# Editing a minibinder against a PaaI family thioesterase

The target is a PaaI family thioesterase from Betaproteobacteria.

Target sequence: MCEVDGGNGLIAQRAALAHELASAPGTLLTIPFLRHLGVQSVRYVPGDAVLRLPIEAHLENSFDMVHGGVTMTLLDVCMAMAARSVINESLAVSATGESHGVVTIEMKTSFLAPGMGTLFARGACLQKGASLLFCEGELFDLKGHLVATASGTFKAIRRKESLQAKAA

Starting binder: MKISEAERERRVREAKAEFDEADREYDAFYNRIARKAERIMEETGSDDLHEAYRKAMTPEDREELRRVDRKVVEKHEKLMKAKRGEN

Predicted starting complex, target first:
Amino acid sequence: MCEVDGGNGLIAQRAALAHELASAPGTLLTIPFLRHLGVQSVRYVPGDAVLRLPIEAHLENSFDMVHGGVTMTLLDVCMAMAARSVINESLAVSATGESHGVVTIEMKTSFLAPGMGTLFARGACLQKGASLLFCEGELFDLKGHLVATASGTFKAIRRKESLQAKAA
Amino acid sequence: MKISEAERERRVREAKAEFDEADREYDAFYNRIARKAERIMEETGSDDLHEAYRKAMTPEDREELRRVDRKVVEKHEKLMKAKRGEN
């Protein structure tokens, strides 16, 4: 059982993950806003996705953007990617060539602290039902300090009508 | 890119010391900004954390943030290379 915030062990685990992923190879996202900021996917495995937001975004934009729309978008996208990773794992086994996207049904965000420096948004898919996926997200810095947390419910839809991120 | 085990261990110890120093510098910077923001909120009576941090950060602080952030990343990469026996 794992808590999203709280103890020193969780902070240390986030910091270790952040350090490992700070220089990891990444893939640019297709969402124009995040792409222009240089946000990259640096981890994408079944049930787990991490985005990296470079320090330049803070220096080129006000901290208000990081604490508002950027924060919500990062958390939505990382959770959606985590959900999609679970769906695509199943479809990859079928070898049909088809895949599914997801759309956000509901999302709740808690804003905890201003984000400074390089930031990471981690999405985890906690449970998959027939067509609904339940996820949590965390936005944290190089030291593992939480900037924001989120929870969300996502619905699987067919690839032709979906986008990797919700809003595109 | 292979080196002796003794040399690898030496490089790991050195890189870890450098990383730990960079980590402490980052912490010191973070705590300094946090304390400035806290004083701003106390002096103004505001509970707006985002505004307080924005006011606390001078242009010089933004430049220092860039330096300490990059240093942590660079020293961690050096440590990982040393652990893998690369250099």

All structures and binding effects here are computational predictions, not experimental measurements.

## 1. Y30Q

In the starting design, our first template, Y30 on helix 1 rests against the target's M116 and H145. Replacing it with glutamine increases predicted affinity. Q30 hydrogen bonds to target D141, while the binder's Y26 and F29 gain contacts with target L142 and M116, respectively. A slimmer, polar side chain may both satisfy the aspartate and let the helix settle closer. Y30Q joins the template.

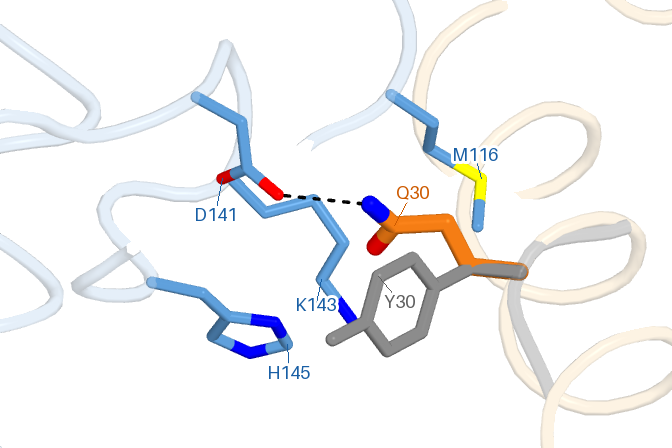
Y30Q, with the old side chain in gray, the new one in orange, and target residues M116, D141, K143 and H145 in blue. Here and below, any dashes link polar atoms that lie close in one sampled model; the text counts only contacts that most of the models share.

## 2. H50F

H50, on the binder's helix 2, touches the target's H67 and P114. With phenylalanine here, predicted affinity is about the same. The new ring lies against target M65 and H67, and binder Y53 and L65 gain contacts, but F29 loses target M116. These exchanges seem to cancel, and the template keeps H50.

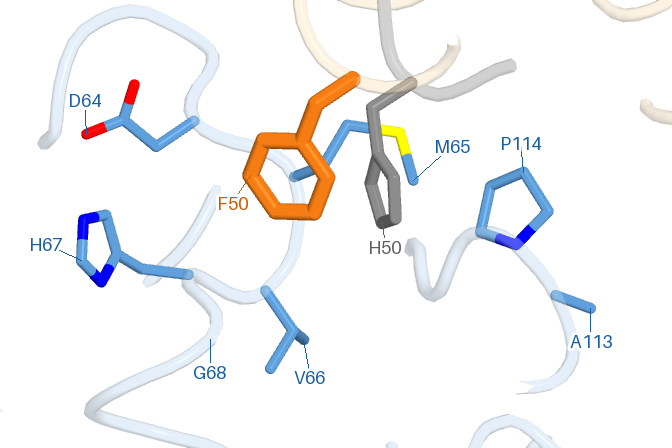
H50F beside target residues M65, H67 and P114.

## 3. L65A

This edit shortens the binder's L65, which sits on helix 3 against target M116 and G117, to alanine. It is computed to be strongly unfavorable, and no reliable bound arrangement emerges. A lone methyl group probably cannot fill the space that leucine occupies.

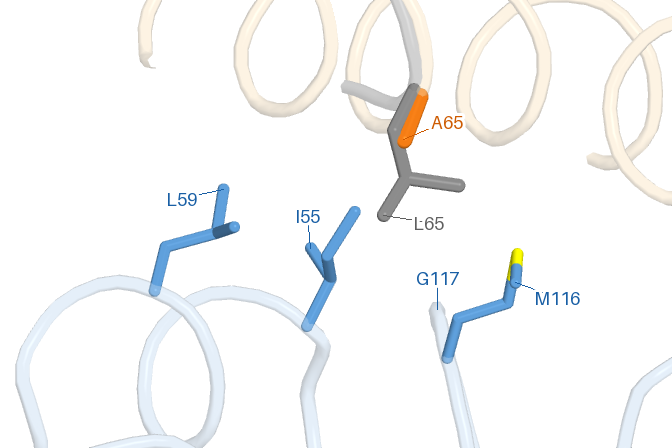
L65A laid onto the template's pose, with target I55, L59, M116 and G117.

## 4. F19Y

The binder's F19, on helix 1, leans on the target's H19. Tyrosine adds a hydroxyl to the ring, and predicted affinity decreases. Y19 keeps the contact and adds a hydrogen bond to that histidine, but binder H50 loses target P114. The new bond may not repay the cost of taking polar groups out of water. F19 stays.

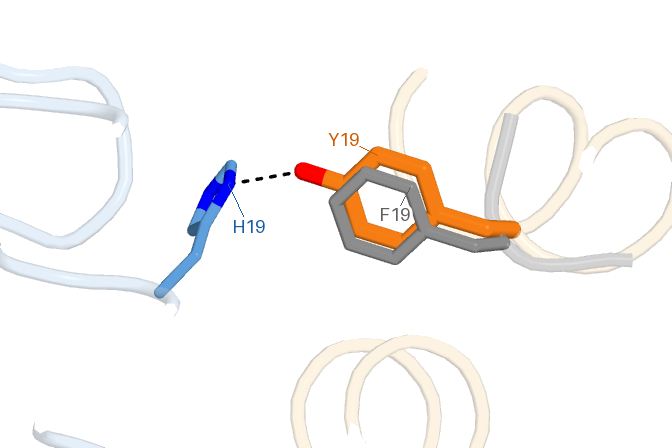
F19Y next to the target's H19.

## 5. Y26M

Y26 on the binder's helix 1 lies against target L142 and K143 and hydrogen bonds to the backbone of target M116. Predicted affinity decreases sharply when it becomes methionine, and the binder can no longer be placed with confidence. A flexible chain is probably a poor substitute for the broad, rigid ring, and it also lacks the hydroxyl.

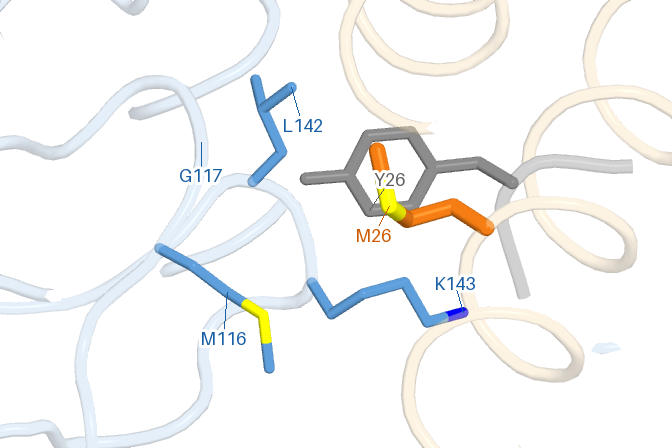
Y26M among target residues M116, G117, L142 and K143.

## 6. R54Y

On helix 2, the binder's R54 only grazes target F63 and D64. Changing it to tyrosine is computed to be unfavorable. Y54 and binder R62 now meet target D64, among other gains, but contacts are lost with target P114, M116 and the backbone of H19. The binder may be shifting toward one edge of the site at the expense of the rest.

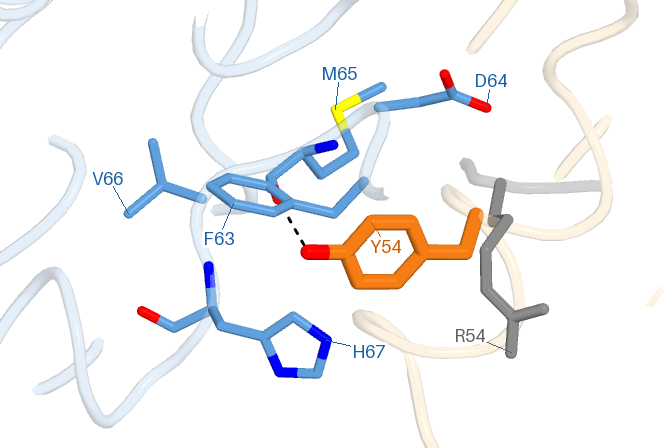
R54Y alongside the target stretch from F63 to H67.

## 7. F19Q

Here glutamine replaces the binder's F19, the ring resting on target H19. The edit is computed to be roughly neutral. Q19 hardly reaches the histidine, and binder L65 gains target I55. Several contacts disappear, including the hydrogen bond from binder Y26 to target M116. Neither that bond nor the ring at position 19 appears essential, but the template is unchanged.

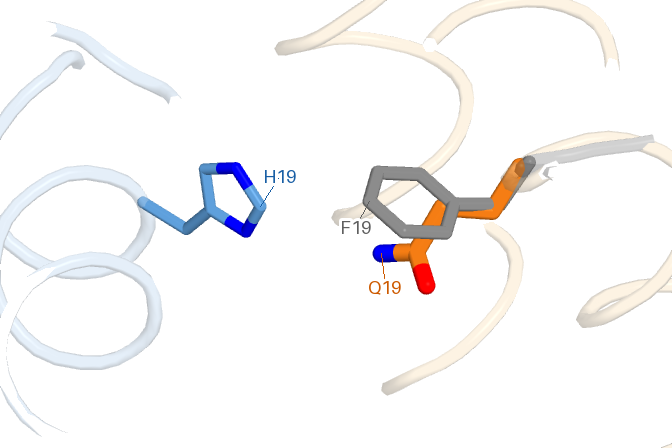
F19Q near target H19, with the old binder laid onto the new pose.

## 8. D69S

D69 on the binder's helix 3 fits against target I55 and G117 and hydrogen bonds to both the backbone and side chain of target T118. Serine brings a large decrease in predicted affinity, leaving no trustworthy complex to inspect. Its short, neutral side chain probably cannot reproduce the carboxylate's hold on the threonine.

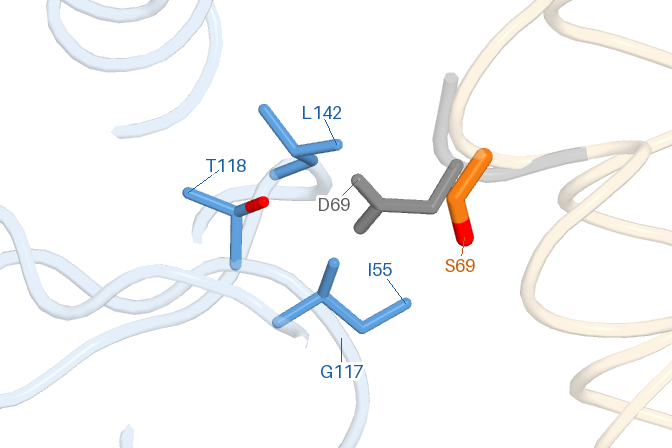
D69S laid onto the template's pose, with target I55, G117, T118 and L142.

## 9. L65F

The binder's L65, in contact with target M116 and G117, now becomes phenylalanine. This is computed to be highly unfavorable, and the binding geometry is uncertain. The ring is hydrophobic like leucine, but may be too bulky and flat to fit so close to the target's loop.

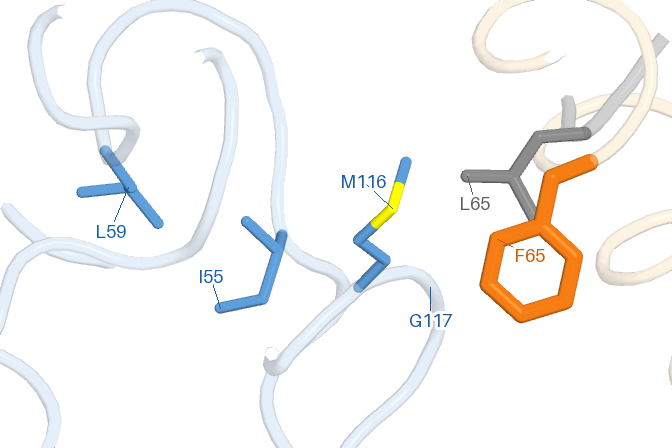
L65F with target residues I55, L59, M116 and G117.

## 10. L65S

Serine takes the place of the same leucine, opposite target M116 and G117. Predicted affinity decreases steeply, again without a dependable bound structure. Serine likely leaves a gap, as alanine would, while also putting a hydroxyl in largely nonpolar surroundings.

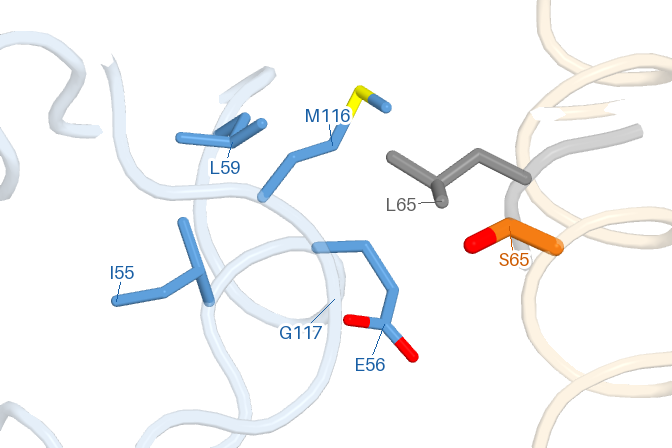
L65S near target residues I55, E56, L59, M116 and G117.

## 11. Q30N

The template's Q30 hydrogen bonds to target D141. Asparagine offers the same amide on a chain one carbon shorter. The edit is computed to be very unfavorable, and where the binder would sit is unclear. Reach is the likely problem, since an amide is of little use if it stops short of its partner.

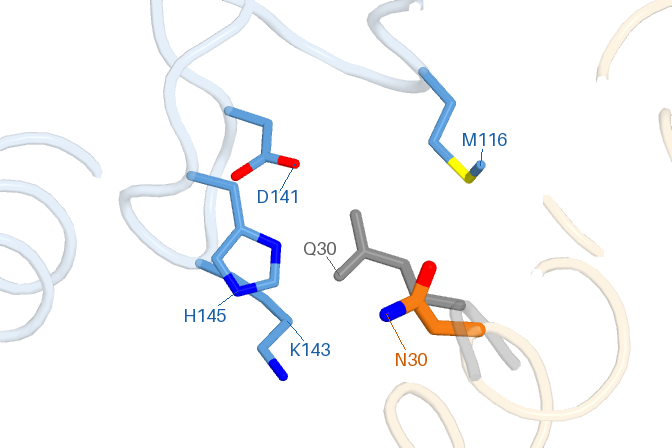
Q30N laid onto the template's pose, with target M116, D141, K143 and H145.

## 12. R62K

R62 on the binder's helix 3 lies against target L59. Lysine preserves its positive charge, and predicted affinity increases. K62 touches the same leucine, while binder H76 loses its hydrogen bond to the backbone of target H19 and binder E77 loses contact with target S23. The contacts do not explain the gain. R62K is carried into the template.

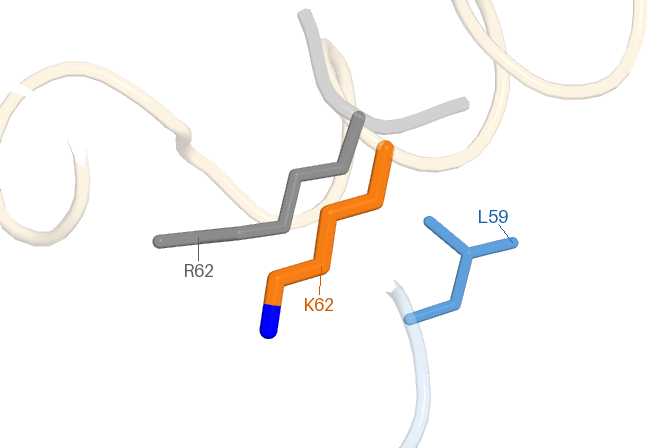
R62K beside the target's L59.

## 13. H76L

Farther along helix 3, the binder's H76 rests on target H19. Swapping it for leucine is computed to be favorable. L76 keeps that contact, binder R70 forms a salt bridge with target E56, and binder E77 regains target S23. With the histidine's hydrogen bond already gone, a nonpolar side chain may be cheaper to bury here, though the neighboring gains could also contribute. The template takes on H76L.

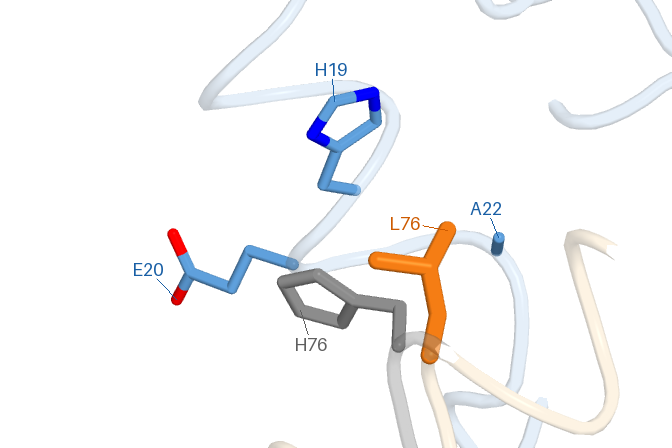
H76L facing target residues H19, E20 and A22.

## 14. M80L

One helical turn on, the binder's M80 also touches target H19. Putting leucine here decreases predicted affinity. L80 makes only glancing contact with the histidine, which suggests that methionine's longer, unbranched chain is better at spanning the distance. The template retains M80.

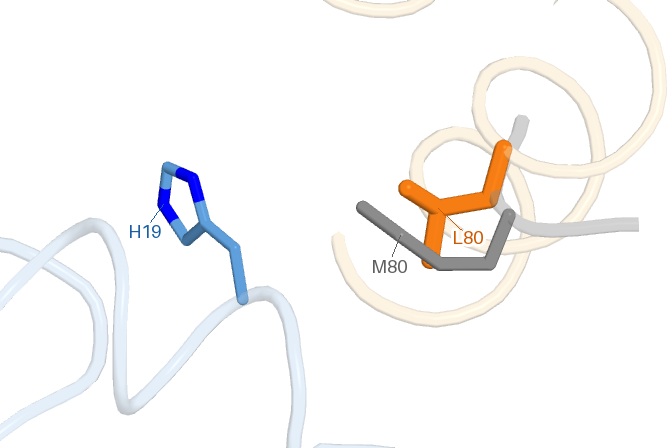
M80L near the target's H19.

## 15. L65I

In the current template, L65 contacts target I55, M116 and G117. Isoleucine is the same size but branches closer to the backbone. The swap is computed to be unfavorable, so leucine stays. I65 holds on to target I55 but loses M116 and G117, although binder D69 gains packing against target T118. Taken with alanine, serine and phenylalanine, this suggests that the position depends on leucine's shape as well as its hydrophobicity.

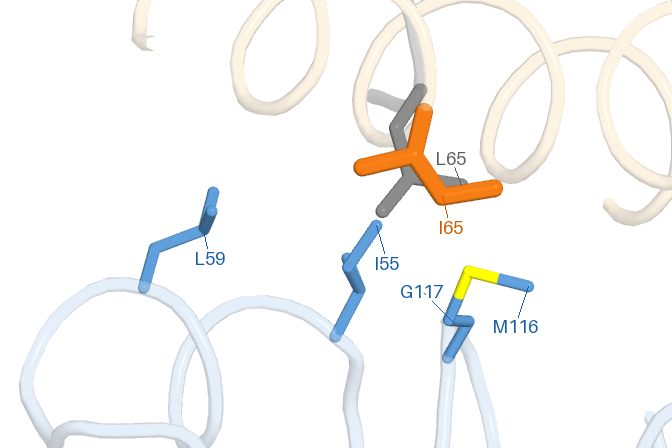
L65I among target residues I55, L59, M116 and G117.

## 16. I33V

I33 on the binder's helix 1 sits against target M116. Trimming it to valine leaves predicted affinity essentially unchanged. V33 just brushes the methionine, perhaps at little cost because other binder residues also cover it. I33 remains in the template.

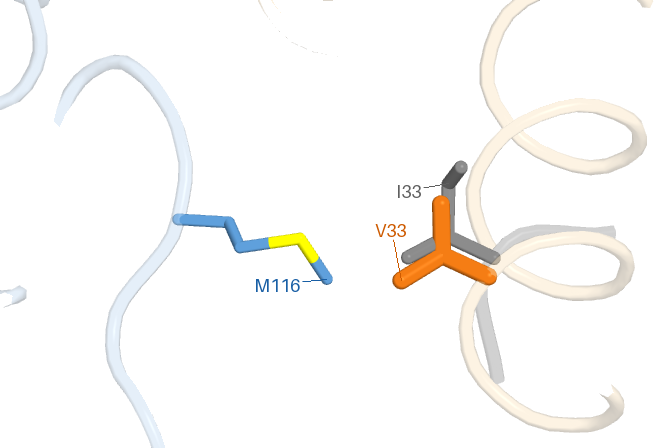
I33V next to the target's M116.

## 17. D69E

The binder's D69 touches target I55 and G117 and hydrogen bonds to target T118. Glutamate keeps the charge and adds a carbon. Predicted affinity decreases greatly. E69 preserves the hydrogen bonds and adds packing against target T118 and L142, but binder R70 loses its salt bridge to target E56 and binder V73 loses target A22. The longer chain may keep its bonds by pushing helix 3 out of position. With serine apparently too short, aspartate seems to fit the spacing.

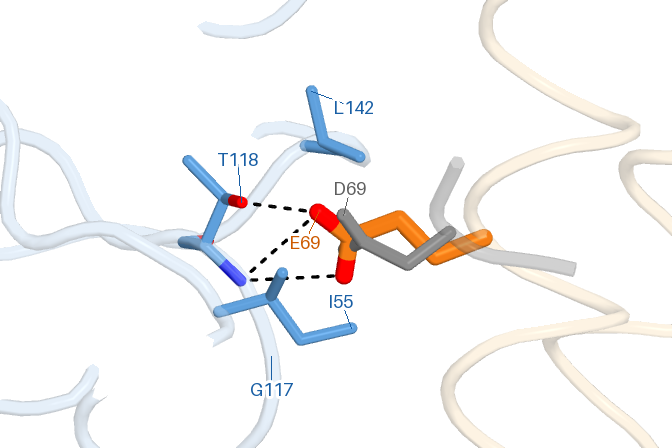
D69E with target residues I55, G117, T118 and L142.

## What this target wants from a binder

The best design combines Y30Q, R62K and H76L. Its predicted affinity is far higher than the starting design's, and its interface is modeled with confidence.

Final binder: MKISEAERERRVREAKAEFDEADREYDAFQNRIARKAERIMEETGSDDLHEAYRKAMTPEDKEELRRVDRKVVEKLEKLMKAKRGEN

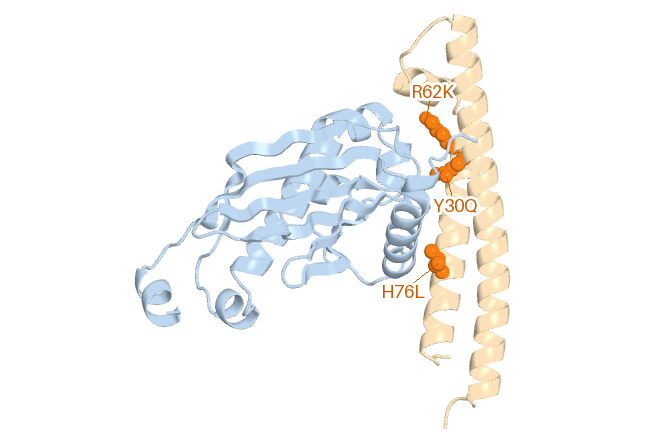
The whole final complex, with the target in pale blue, the binder in pale orange, and the side chains changed by Y30Q, R62K and H76L as orange spheres.

The predictions favor a close fit to two target loops, M116 to T118 and D141 to K143, and four binder positions appear to carry it. Leucine at 65 covers target I55, M116 and G117, and aspartate at 69 hydrogen bonds to target T118. Tyrosine at 26 lays its ring against target L142 and K143, and glutamine at 30 has the length to reach target D141.

Around this core, the predictions prefer lysine to arginine at binder position 62, beside target L59. Near target H19 they favor nonpolar side chains with enough reach, namely leucine at 76 and methionine at 80. Binder positions 19, 33 and 50 are more forgiving, accepting glutamine, valine and phenylalanine, respectively, with little computed effect.

The predictions argue against reshaping the binder's L65, shortening Q30, changing the length of D69 or removing the ring of Y26. They also caution against judging an edit by its own new contacts. Tyrosine at 19 or 54 and glutamate at 69 each gain interactions locally while the binder loses others elsewhere, and each decreases predicted affinity.